# A minibinder against a secreted protein from Kribbella

Target, the Kribbella secreted protein: MRSSRIAAALLAGGLVLTATTAPMTATAVPPKKCAVPVATWKFDHDQTGGWWAVTVDMTCNWKYTKEYILSVYNRRTHKSYYFDADPTTDSSYHRVITIPSTPPSARESACVDASATIYGPDTDPLDSQRLRDCFPLSSPA

Starting binder: MELSLKELKELVEELKERGFLVKVKKDKNGIIRIAKRHKEDPDELYDIPAIPQKNGKYKLKVRKI

Here is the predicted structure of the unmutated complex.
């Protein structure tokens, strides 16, 4: 089927290489419309166990289309704890994600990968800010 | 690349079958935005706007985040 061939080409990543063609070498700094995303994490527990509450906030000063993308994953295994993409006109994005804590012997970490992008009318990104940050999942002492 | 809406829906399902986490949402301008992240490689994260064309199909652009 011809549509399956087209889908396979996208899946095989041949078009992925063309998607990486925008090394943004700017001689002037573009105006910032988005803040750098903010992530914090707070440990909590009850009698059955502990968990991390990860709070993510993103904001953009742009009245037209923005996209907020959030990926929270295990640093070692790459298991996804959360994946969201929200194209919106909202100036803010807020999420709280819960991740079970691990024993100290497990040495596991989670990473938060958050990006906020504003778009022009032809879908080109005009400004983008990104946070990638990791924290240990072990219960604090 | 231009796809019908049916082909676009088939692409989304095939991406999921091939091991991507996929989010799809239409924005206010009628652009269908596909975000995909490979389950085994979080650095394989892409934005794929599908832009409606006059012929009723959608033109795709693929961008790595």
């Amino acid at each position: 089927m011809r549509s399956s061939r087209i889908a396979a080409a996208l899946l095989a990543g041949g078009l992925v290489l063309t998607a990486t063609t925008a090394p943004m070498t700017a001689t002037a700094v573009p105006p910032k419309k988005c803040a750098v995303p903010v992530a914090t994490w707070k440990f909590d527990h009850d009698q059955t166990g502990g968990w991390w509450a990860v709070t993510v906030d993103m904001t953009c000063n742009w009245k037209y289309t923005k996209e907020y993308i959030l990926s929270v994953y295990n640093r070692r295994t790459h298991k996804s704890y959360y994946f969201d993409a929200d194209p919106t006109t909202d100036s803010s994005y807020h999420r709280v994600i819960t991740i079970p804590s691990t024993p100290p012997s497990a040495r596991e970490s989670a990473c938060v990968d958050a990006s906020a992008t504003i778009y022009g009318p032809d879908t080109d990104p005009l400004d983008s800010q990104r946070l990638r940050d990791c924290f240990p999942l072990s219960s604090p002492a | 690349m231009e796809l019908s809406l049916k082909e676009l829906k088939e692409l989304v399902e095939e991406l999921k079958e091939r091991g991507f986490l996929v989010k799809v949402k239409k924005d206010k301008n009628g652009i269908i935005r596909i975000a995909k992240r490979h389950k085994e490689d979080p650095d394989e994260l892409y934005d794929i706007p599908a832009i409606p064309q006059k012929n009723g199909k959608y033109k795709l652009k693929v961008r790595k985040i």

All structures and outcomes here are computed predictions, with no binding measured.

## The contacts at target Thr123, His78 and Phe83

Does p.Ile51Val make the binder bind better? No, predicted binding stays about the same, and the starting design remains the parent. Ile51, on the binder's third strand, rests against target Thr123. Valine is one carbon smaller and only grazes it, so a close fit here seems to matter little.

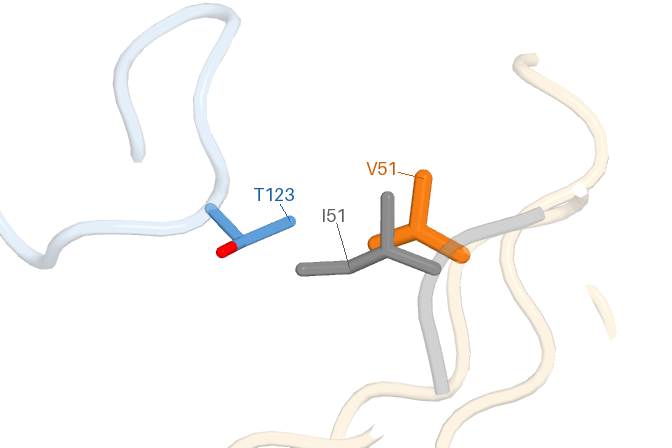
The p.Ile51Val site beside target Thr123, with the old side chain in gray, the new one in orange and the target in blue. The close-ups each come from a single predicted structure, whose polar contacts are dashed; the text counts only contacts that most of the models share.

Would dropping p.Glu40Val from the panel mean missing a better binder? No, predicted binding declines sharply. Binder loop residue 40 hydrogen-bonds to target His78 through its backbone, and valine preserves that bond. Binder Ile65 even gains packing against target Arg130, so the contacts do not explain the loss.

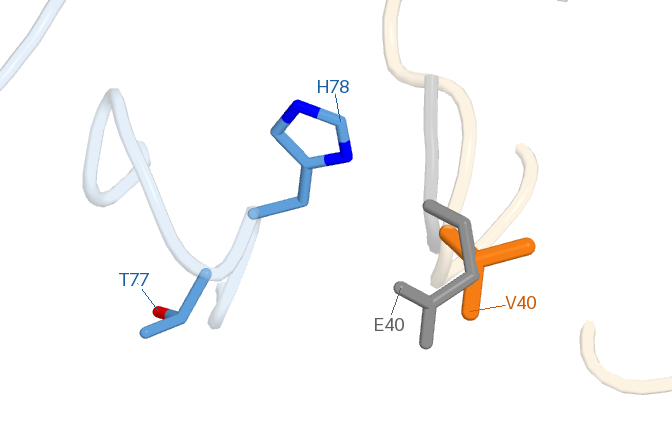
The p.Glu40Val site with target Thr77 and His78.

What is the net effect of p.Lys23Trp? A large loss in predicted binding. Lys23, on the binder's first strand, lies against target Phe83 and Asp84, whereas the mutant cannot be placed reliably on the target. A rigid indole may be too bulky for a space that suits a slender, flexible lysine.

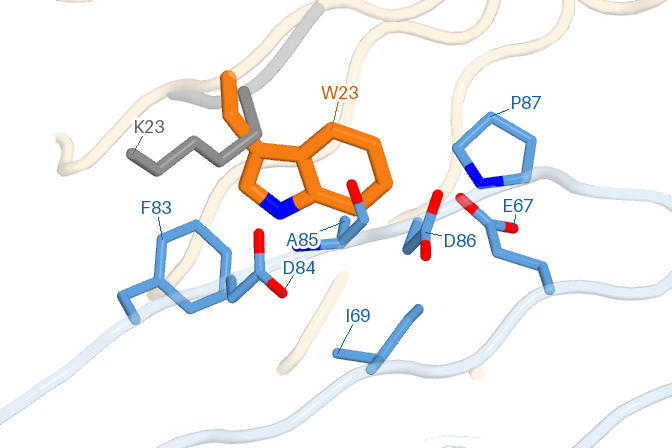
The p.Lys23Trp mutant laid onto the parent's pose, near target Phe83, Asp84 and their neighbors.

Does p.Glu40Arg strengthen or weaken the complex? It is predicted to weaken it. The binder's backbone bond to target His78 again survives. Valine and arginine both remove a negative charge, so the glutamate's charge may be useful in a way the direct contacts do not show.

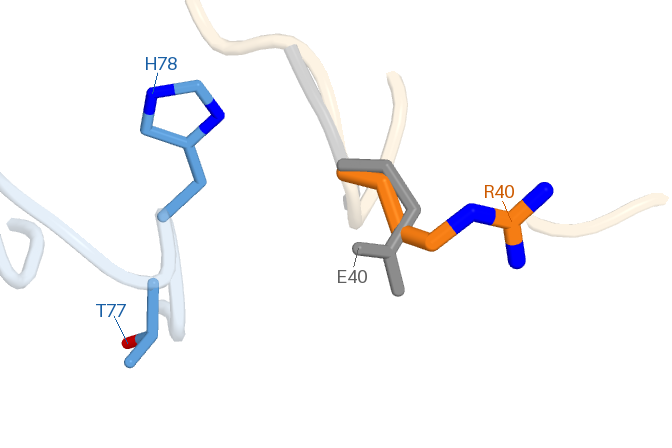
The p.Glu40Arg site with target Thr77 and His78.

## The target's strands and the binder's loops

Does p.Glu14Asn with p.Ile65Trp improve binding? No, predicted binding is far worse. In the binder's helix, Glu14 touches target Ala7, while asparagine finds no lasting partner. The binder's terminal Ile65 meets target Ile69 and makes a backbone hydrogen bond to target Arg130. Tryptophan keeps the packing and adds target Glu67 and Ser115, hydrogen-bonding to the serine instead of Arg130.

The binder also shifts, losing contacts with target Ile6, Leu10 and Leu11. Local gains may thus come at a cost elsewhere, though neither substitution can be blamed alone.

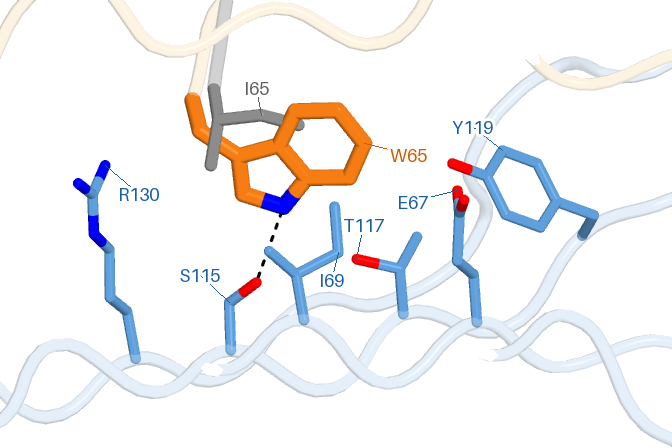
The p.Ile65Trp site among target Glu67, Ile69, Ser115 and Arg130.

Would leaving out p.Leu21Val with p.Asp43Thr mean missing a better binder? No, modelled binding falls steeply. At binder position 21, valine retains leucine's contact with target Phe83 and adds Ser80. Binder Asp43 forms a salt bridge with target Arg132, whereas neutral threonine only leans on it and bonds through its backbone to target Arg130. The missing charge pair is a plausible cost, but contacts also change elsewhere, with binder Leu45 leaving target Ile69.

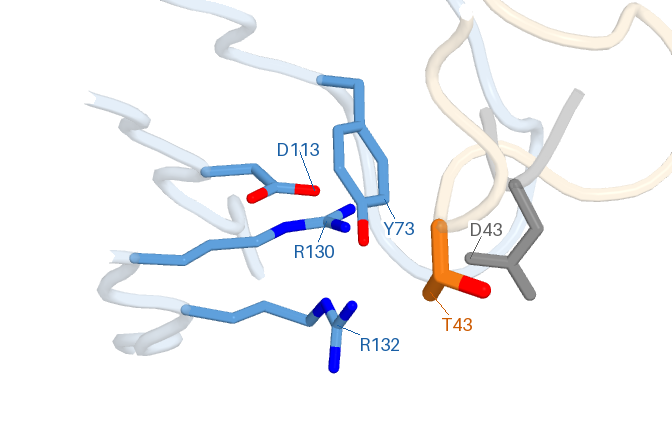
The p.Asp43Thr site with target Tyr73, Asp113, Arg130 and Arg132.

What is the net effect of combining p.Glu40Ser and p.Tyr46Phe? A large predicted loss. Serine keeps the backbone bond to target His78, and neither ring at binder position 46 holds a steady target contact. Binder Pro49 comes away from target Thr123. These contacts explain little, although this is another poor mutant lacking Glu40.

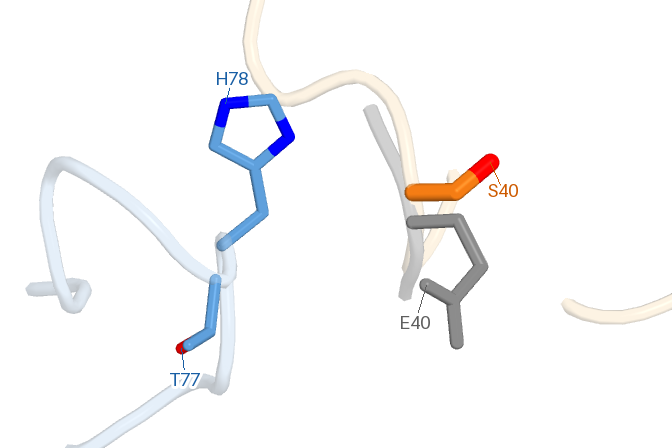
The p.Glu40Ser site with target Thr77 and His78.

Does p.Lys39Gln with p.Glu40Leu strengthen or weaken the complex? It weakens the modelled complex. Binder residue 39 just brushes target His78 before and after, and residue 40 keeps its backbone bond. The contacts offer no cause, but the result fits a preference for glutamate at position 40.

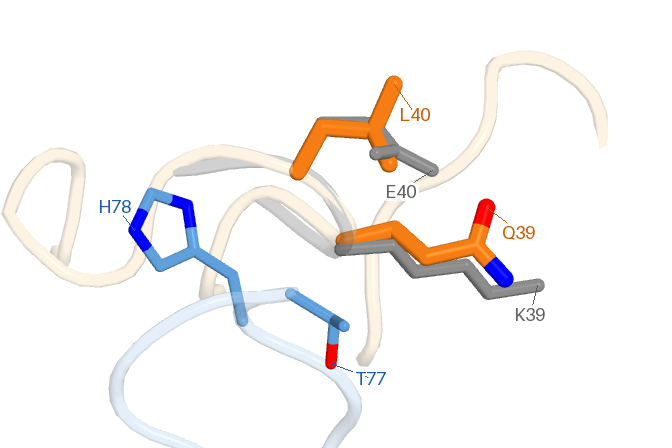
The p.Lys39Gln and p.Glu40Leu sites with target Thr77 and His78.

## Around target Tyr119 and the adjoining loop

Does p.Leu21Lys with p.Arg33Gln give a better binder? No, it is predicted to bind far worse. In the parent, binder Leu21 covers target Phe83, and binder Arg33, on the second strand, lies along target Pro87 and Tyr119. The mutant has no dependable docking position. Putting a charge on a hydrophobic contact could hurt, as could shortening residue 33.

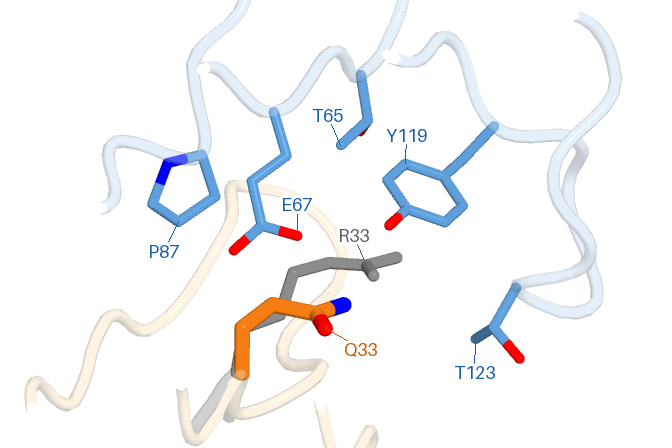
The p.Arg33Gln site, laid onto the parent's pose, near target Thr65, Pro87, Tyr119 and Thr123.

Would discarding p.Pro42His with p.Arg63Leu cost us a better binder? No, computed binding is much weaker. Binder Pro42 nestles against target Tyr73 and His78. Binder Arg63, on the fourth strand, hydrogen-bonds to the backbone of target Thr123 and touches Pro125. The mutant's placement is too uncertain to assign contacts. Leucine cannot make that side-chain bond and histidine lacks proline's rigidity, so either may contribute.

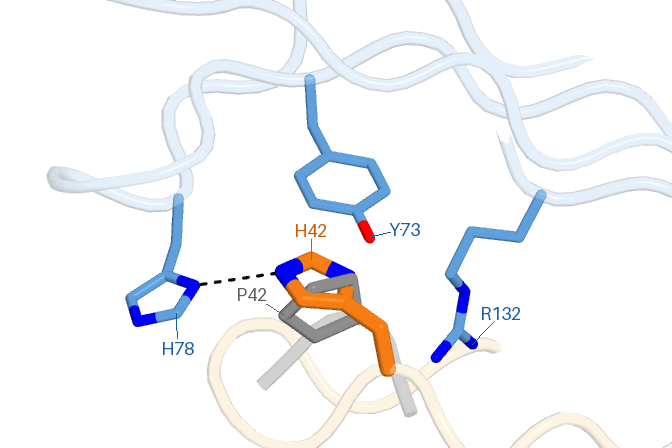
The p.Pro42His site with target Tyr73, His78 and Arg132.

What is the net effect of p.Glu7His together with p.Ile51Val? A gain in predicted binding, and this mutant becomes the parent. Binder helix position 7 has no stable target contact with either side chain, and Val51 rests on target Thr123 as isoleucine does. Some packing on target Ile6, Leu10 and Leu11 is lost, so the contacts do not account for the gain. Since p.Ile51Val alone is neutral, the benefit probably comes from His7 or from the pairing.

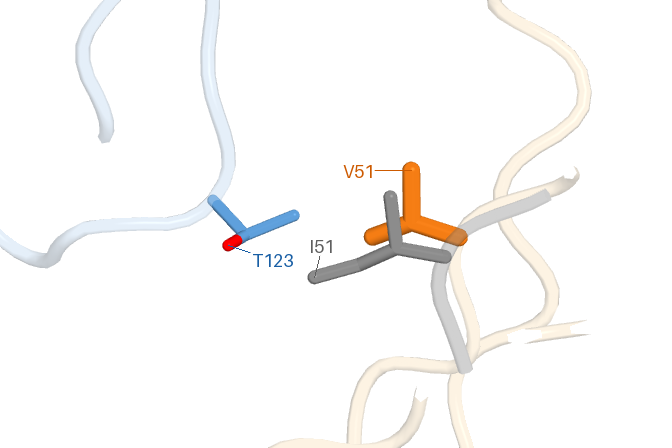
The p.Ile51Val site beside target Thr123.

Does p.Arg63Lys strengthen or weaken the complex? It is predicted to weaken it greatly. In this parent, binder Arg63 hydrogen-bonds to target Tyr119 and touches Pro125. Lysine keeps the proline contact but trades the bond for a salt bridge with target Asp124, while binder Arg33 loses its packing on Tyr119. Positive charge alone appears insufficient, and arginine's reach and broad hydrogen-bonding head may be what this site needs.

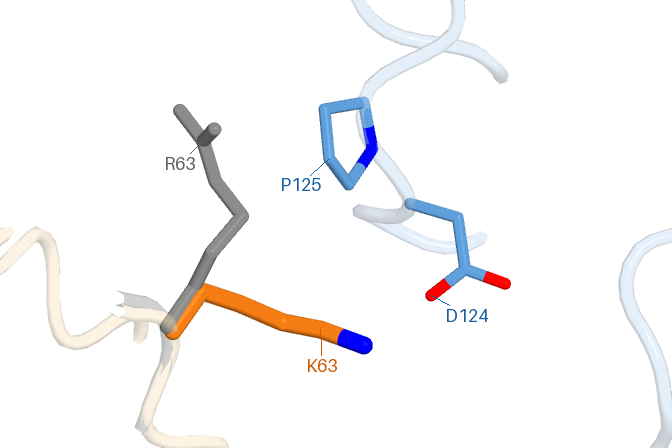
The p.Arg63Lys site with target Asp124 and Pro125, the parent laid onto the mutant's pose.

Does p.Pro49Ala make the binder bind better? Yes, predicted binding goes up, and Ala49 joins His7 and Val51 in the parent. Pro49, on the binder's third strand, touches target Thr123, while alanine makes no persistent contact. Binder Asp47 also loses its hydrogen bond to target Tyr119. The explanation may therefore lie within the binder: alanine restores the backbone NH that proline lacks and could suit the strand better.

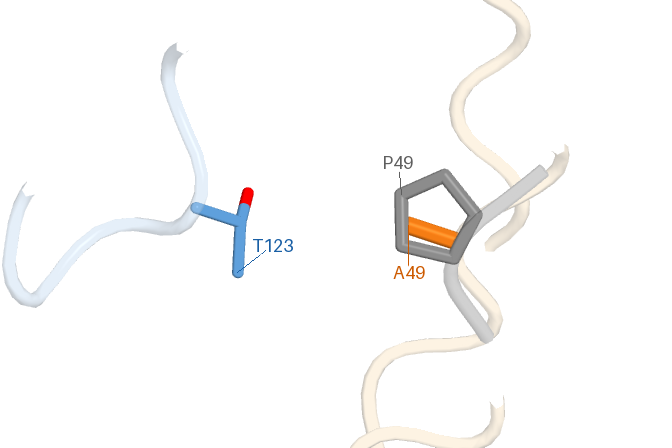
The p.Pro49Ala site beside target Thr123.

## Across the target's strands, from Glu67 to Arg132

Would skipping p.Lys23Tyr with p.Pro42Glu mean missing a better binder? No, expected binding drops a long way. The parent sets Lys23 against target Phe83 and Asp84, and Pro42 against target Tyr73 and His78, but no trustworthy arrangement emerges for the mutant. This echoes tryptophan at binder position 23 and suggests that large rings fit poorly there, although Glu42 may share responsibility.

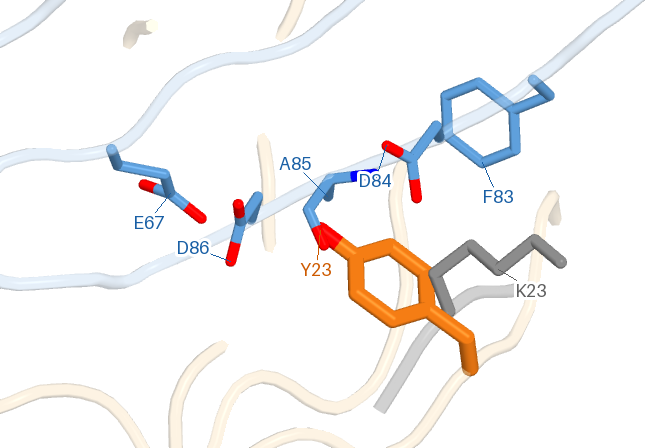
The p.Lys23Tyr site, laid onto the parent's pose, near target Phe83, Asp84 and Asp86.

What is the net effect of p.Asp27Pro with p.Ile65Leu? A large loss in computed binding. Binder Leu65 preserves isoleucine's packing on target Ile69 and its backbone bond to target Arg130. Binder residue 27 moves from target Thr65 to Pro87, and nearby binder Lys25 loses its salt bridge with target Asp86, despite new polar contacts elsewhere. Proline may distort the first strand, but its effect is not isolated.

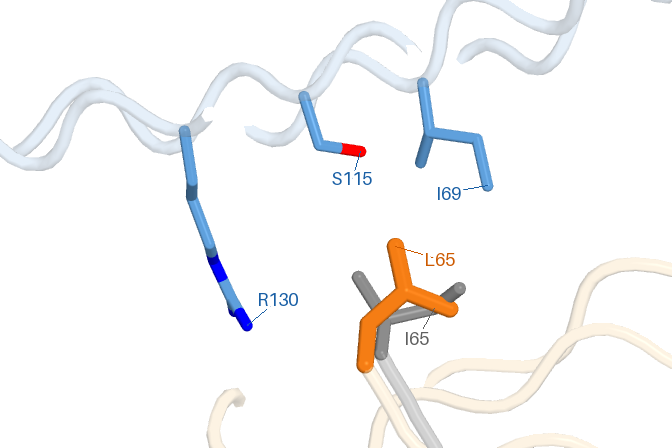
The p.Ile65Leu site with target Ile69, Ser115 and Arg130, the parent laid onto the mutant's pose.

Does p.Leu45Val with p.Gln53Asp strengthen or weaken the complex? It weakens it in the prediction. Leu45, on the binder's third strand, spans target Ile69 and Phe83, whereas valine scarcely reaches Ile69. Binder residue 53 has no steady partner in either form. Poorer coverage of this hydrophobic patch is a likely cause, though the added charge could also matter.

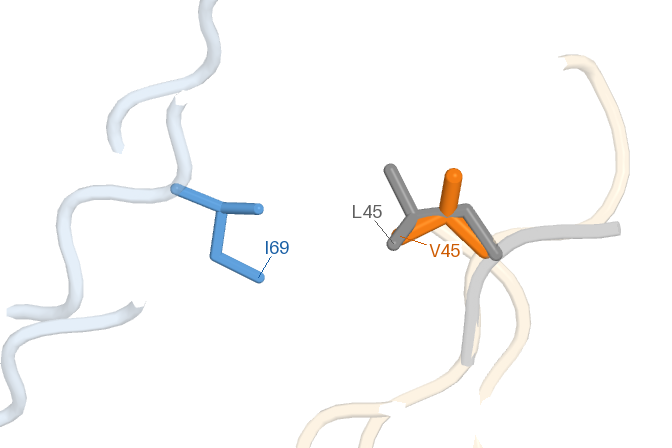
The p.Leu45Val site with target Ile69, the parent laid onto the mutant's pose.

Does p.Glu40Arg with p.Asp47Tyr improve binding? No, modelled binding is far worse. Binder Arg40 keeps the backbone bond to target His78. Tyrosine removes binder Asp47's negative charge from beside target Glu67 and presses against Glu67 and Tyr119, while binder Arg33 loses its packing on Tyr119. The ring may crowd the site, but p.Glu40Arg is already unfavorable alone in the starting design.

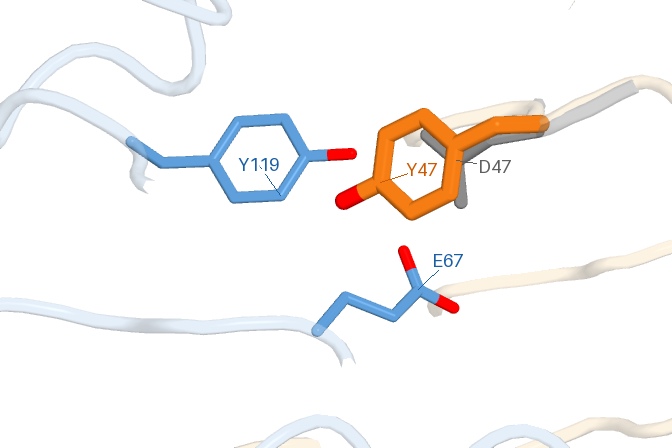
The p.Asp47Tyr site with target Glu67 and Tyr119, the parent laid onto the mutant's pose.

Would dropping p.Arg33Phe with p.Asp47Ala mean missing a better binder? Yes, it is predicted to bind better, and both substitutions enter the parent. Binder Phe33 gives up arginine's hydrogen bond to target Tyr119 but keeps the packing on Pro87 and Tyr119 and extends it to target Thr65 and Thr123. Binder Ala47 removes the like charge near target Glu67 and only skims the surface. Broader packing and reduced repulsion could both help, and their shares cannot be separated.

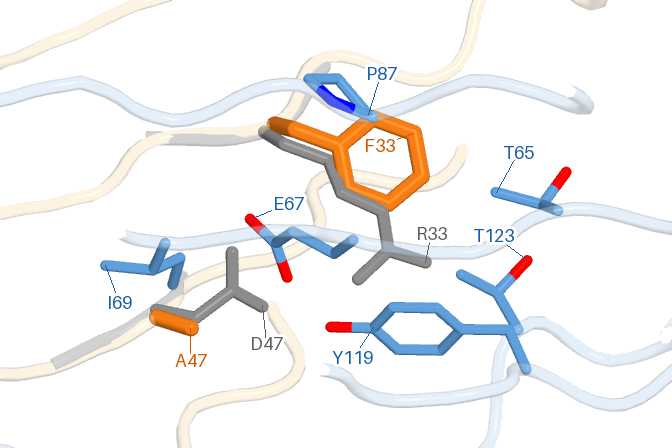
The p.Arg33Phe and p.Asp47Ala sites with target Thr65, Glu67, Pro87, Tyr119 and Thr123, the parent laid onto the mutant's pose.

What is the net effect of p.Lys36Leu with p.Pro42Asp? Essentially none on predicted binding, so the parent stays. Leucine loses binder Lys36's hydrogen bond to the backbone of target Leu10 and only grazes target Ile6 and Phe83. Where proline simply packs, binder Asp42 hydrogen-bonds to target Tyr73 and His78, and it also pairs with target Arg132. The binder shifts, however, and its Asp43 salt bridge and Glu40 backbone bond disappear. Gains and losses seem to cancel.

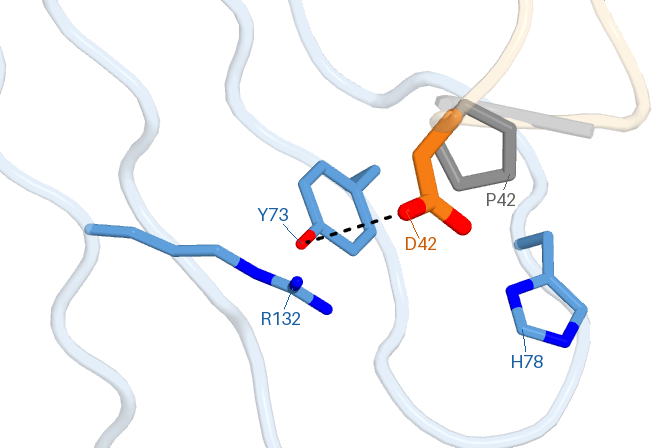
The p.Pro42Asp site with target Tyr73, His78 and Arg132.

## The whole interface

The best design carries p.Glu7His, p.Arg33Phe, p.Asp47Ala, p.Pro49Ala and p.Ile51Val. It has a confidently modelled interface and is predicted to bind far better than the starting design.

Final binder: MELSLKHLKELVEELKERGFLVKVKKDKNGIIFIAKRHKEDPDELYAIAAVPQKNGKYKLKVRKI

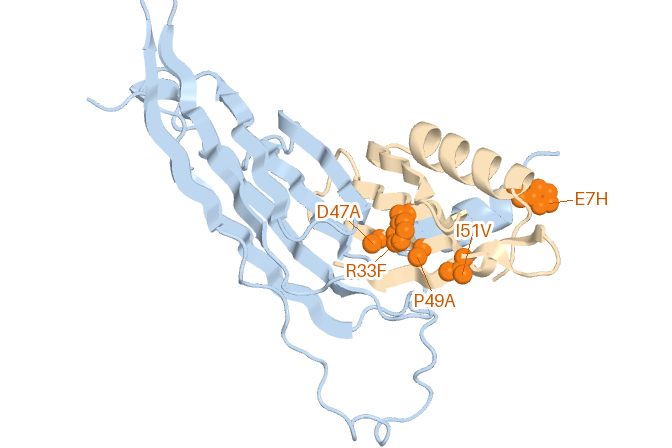
The final complex, with the target in pale blue, the binder in pale orange and side chains that differ from the start as orange spheres.

The predictions favor a binder that covers the target's strands with hydrophobic side chains: Leu21 on target Phe83, Leu45 across target Ile69 and Phe83, and Ile65 on target Ile69. Near target Glu67 and Tyr119, they favor an aromatic residue at binder position 33 paired with a small, neutral one at 47. The binder's helix adds packing on target Ala7, Leu10 and Leu11.

Around this packing, the favored design places Arg63 where it pairs with target Glu67 and hydrogen-bonds to target Thr117 and Tyr119. It keeps salt bridges from binder Lys25, Asp43 and Lys61 to target Asp86, Arg132 and Asp124, respectively. In the binder, the predictions also prefer Glu40, Ala49, and His7 alongside Val51, for reasons the contacts leave open.

The clearest binder changes to avoid are replacing Glu40, exchanging Arg63 for lysine and putting a large ring in place of Lys23. Paired substitutions also suggest caution with a shorter residue at 45, proline at 27, and bulky rings at 47 or 65, even where they add contacts.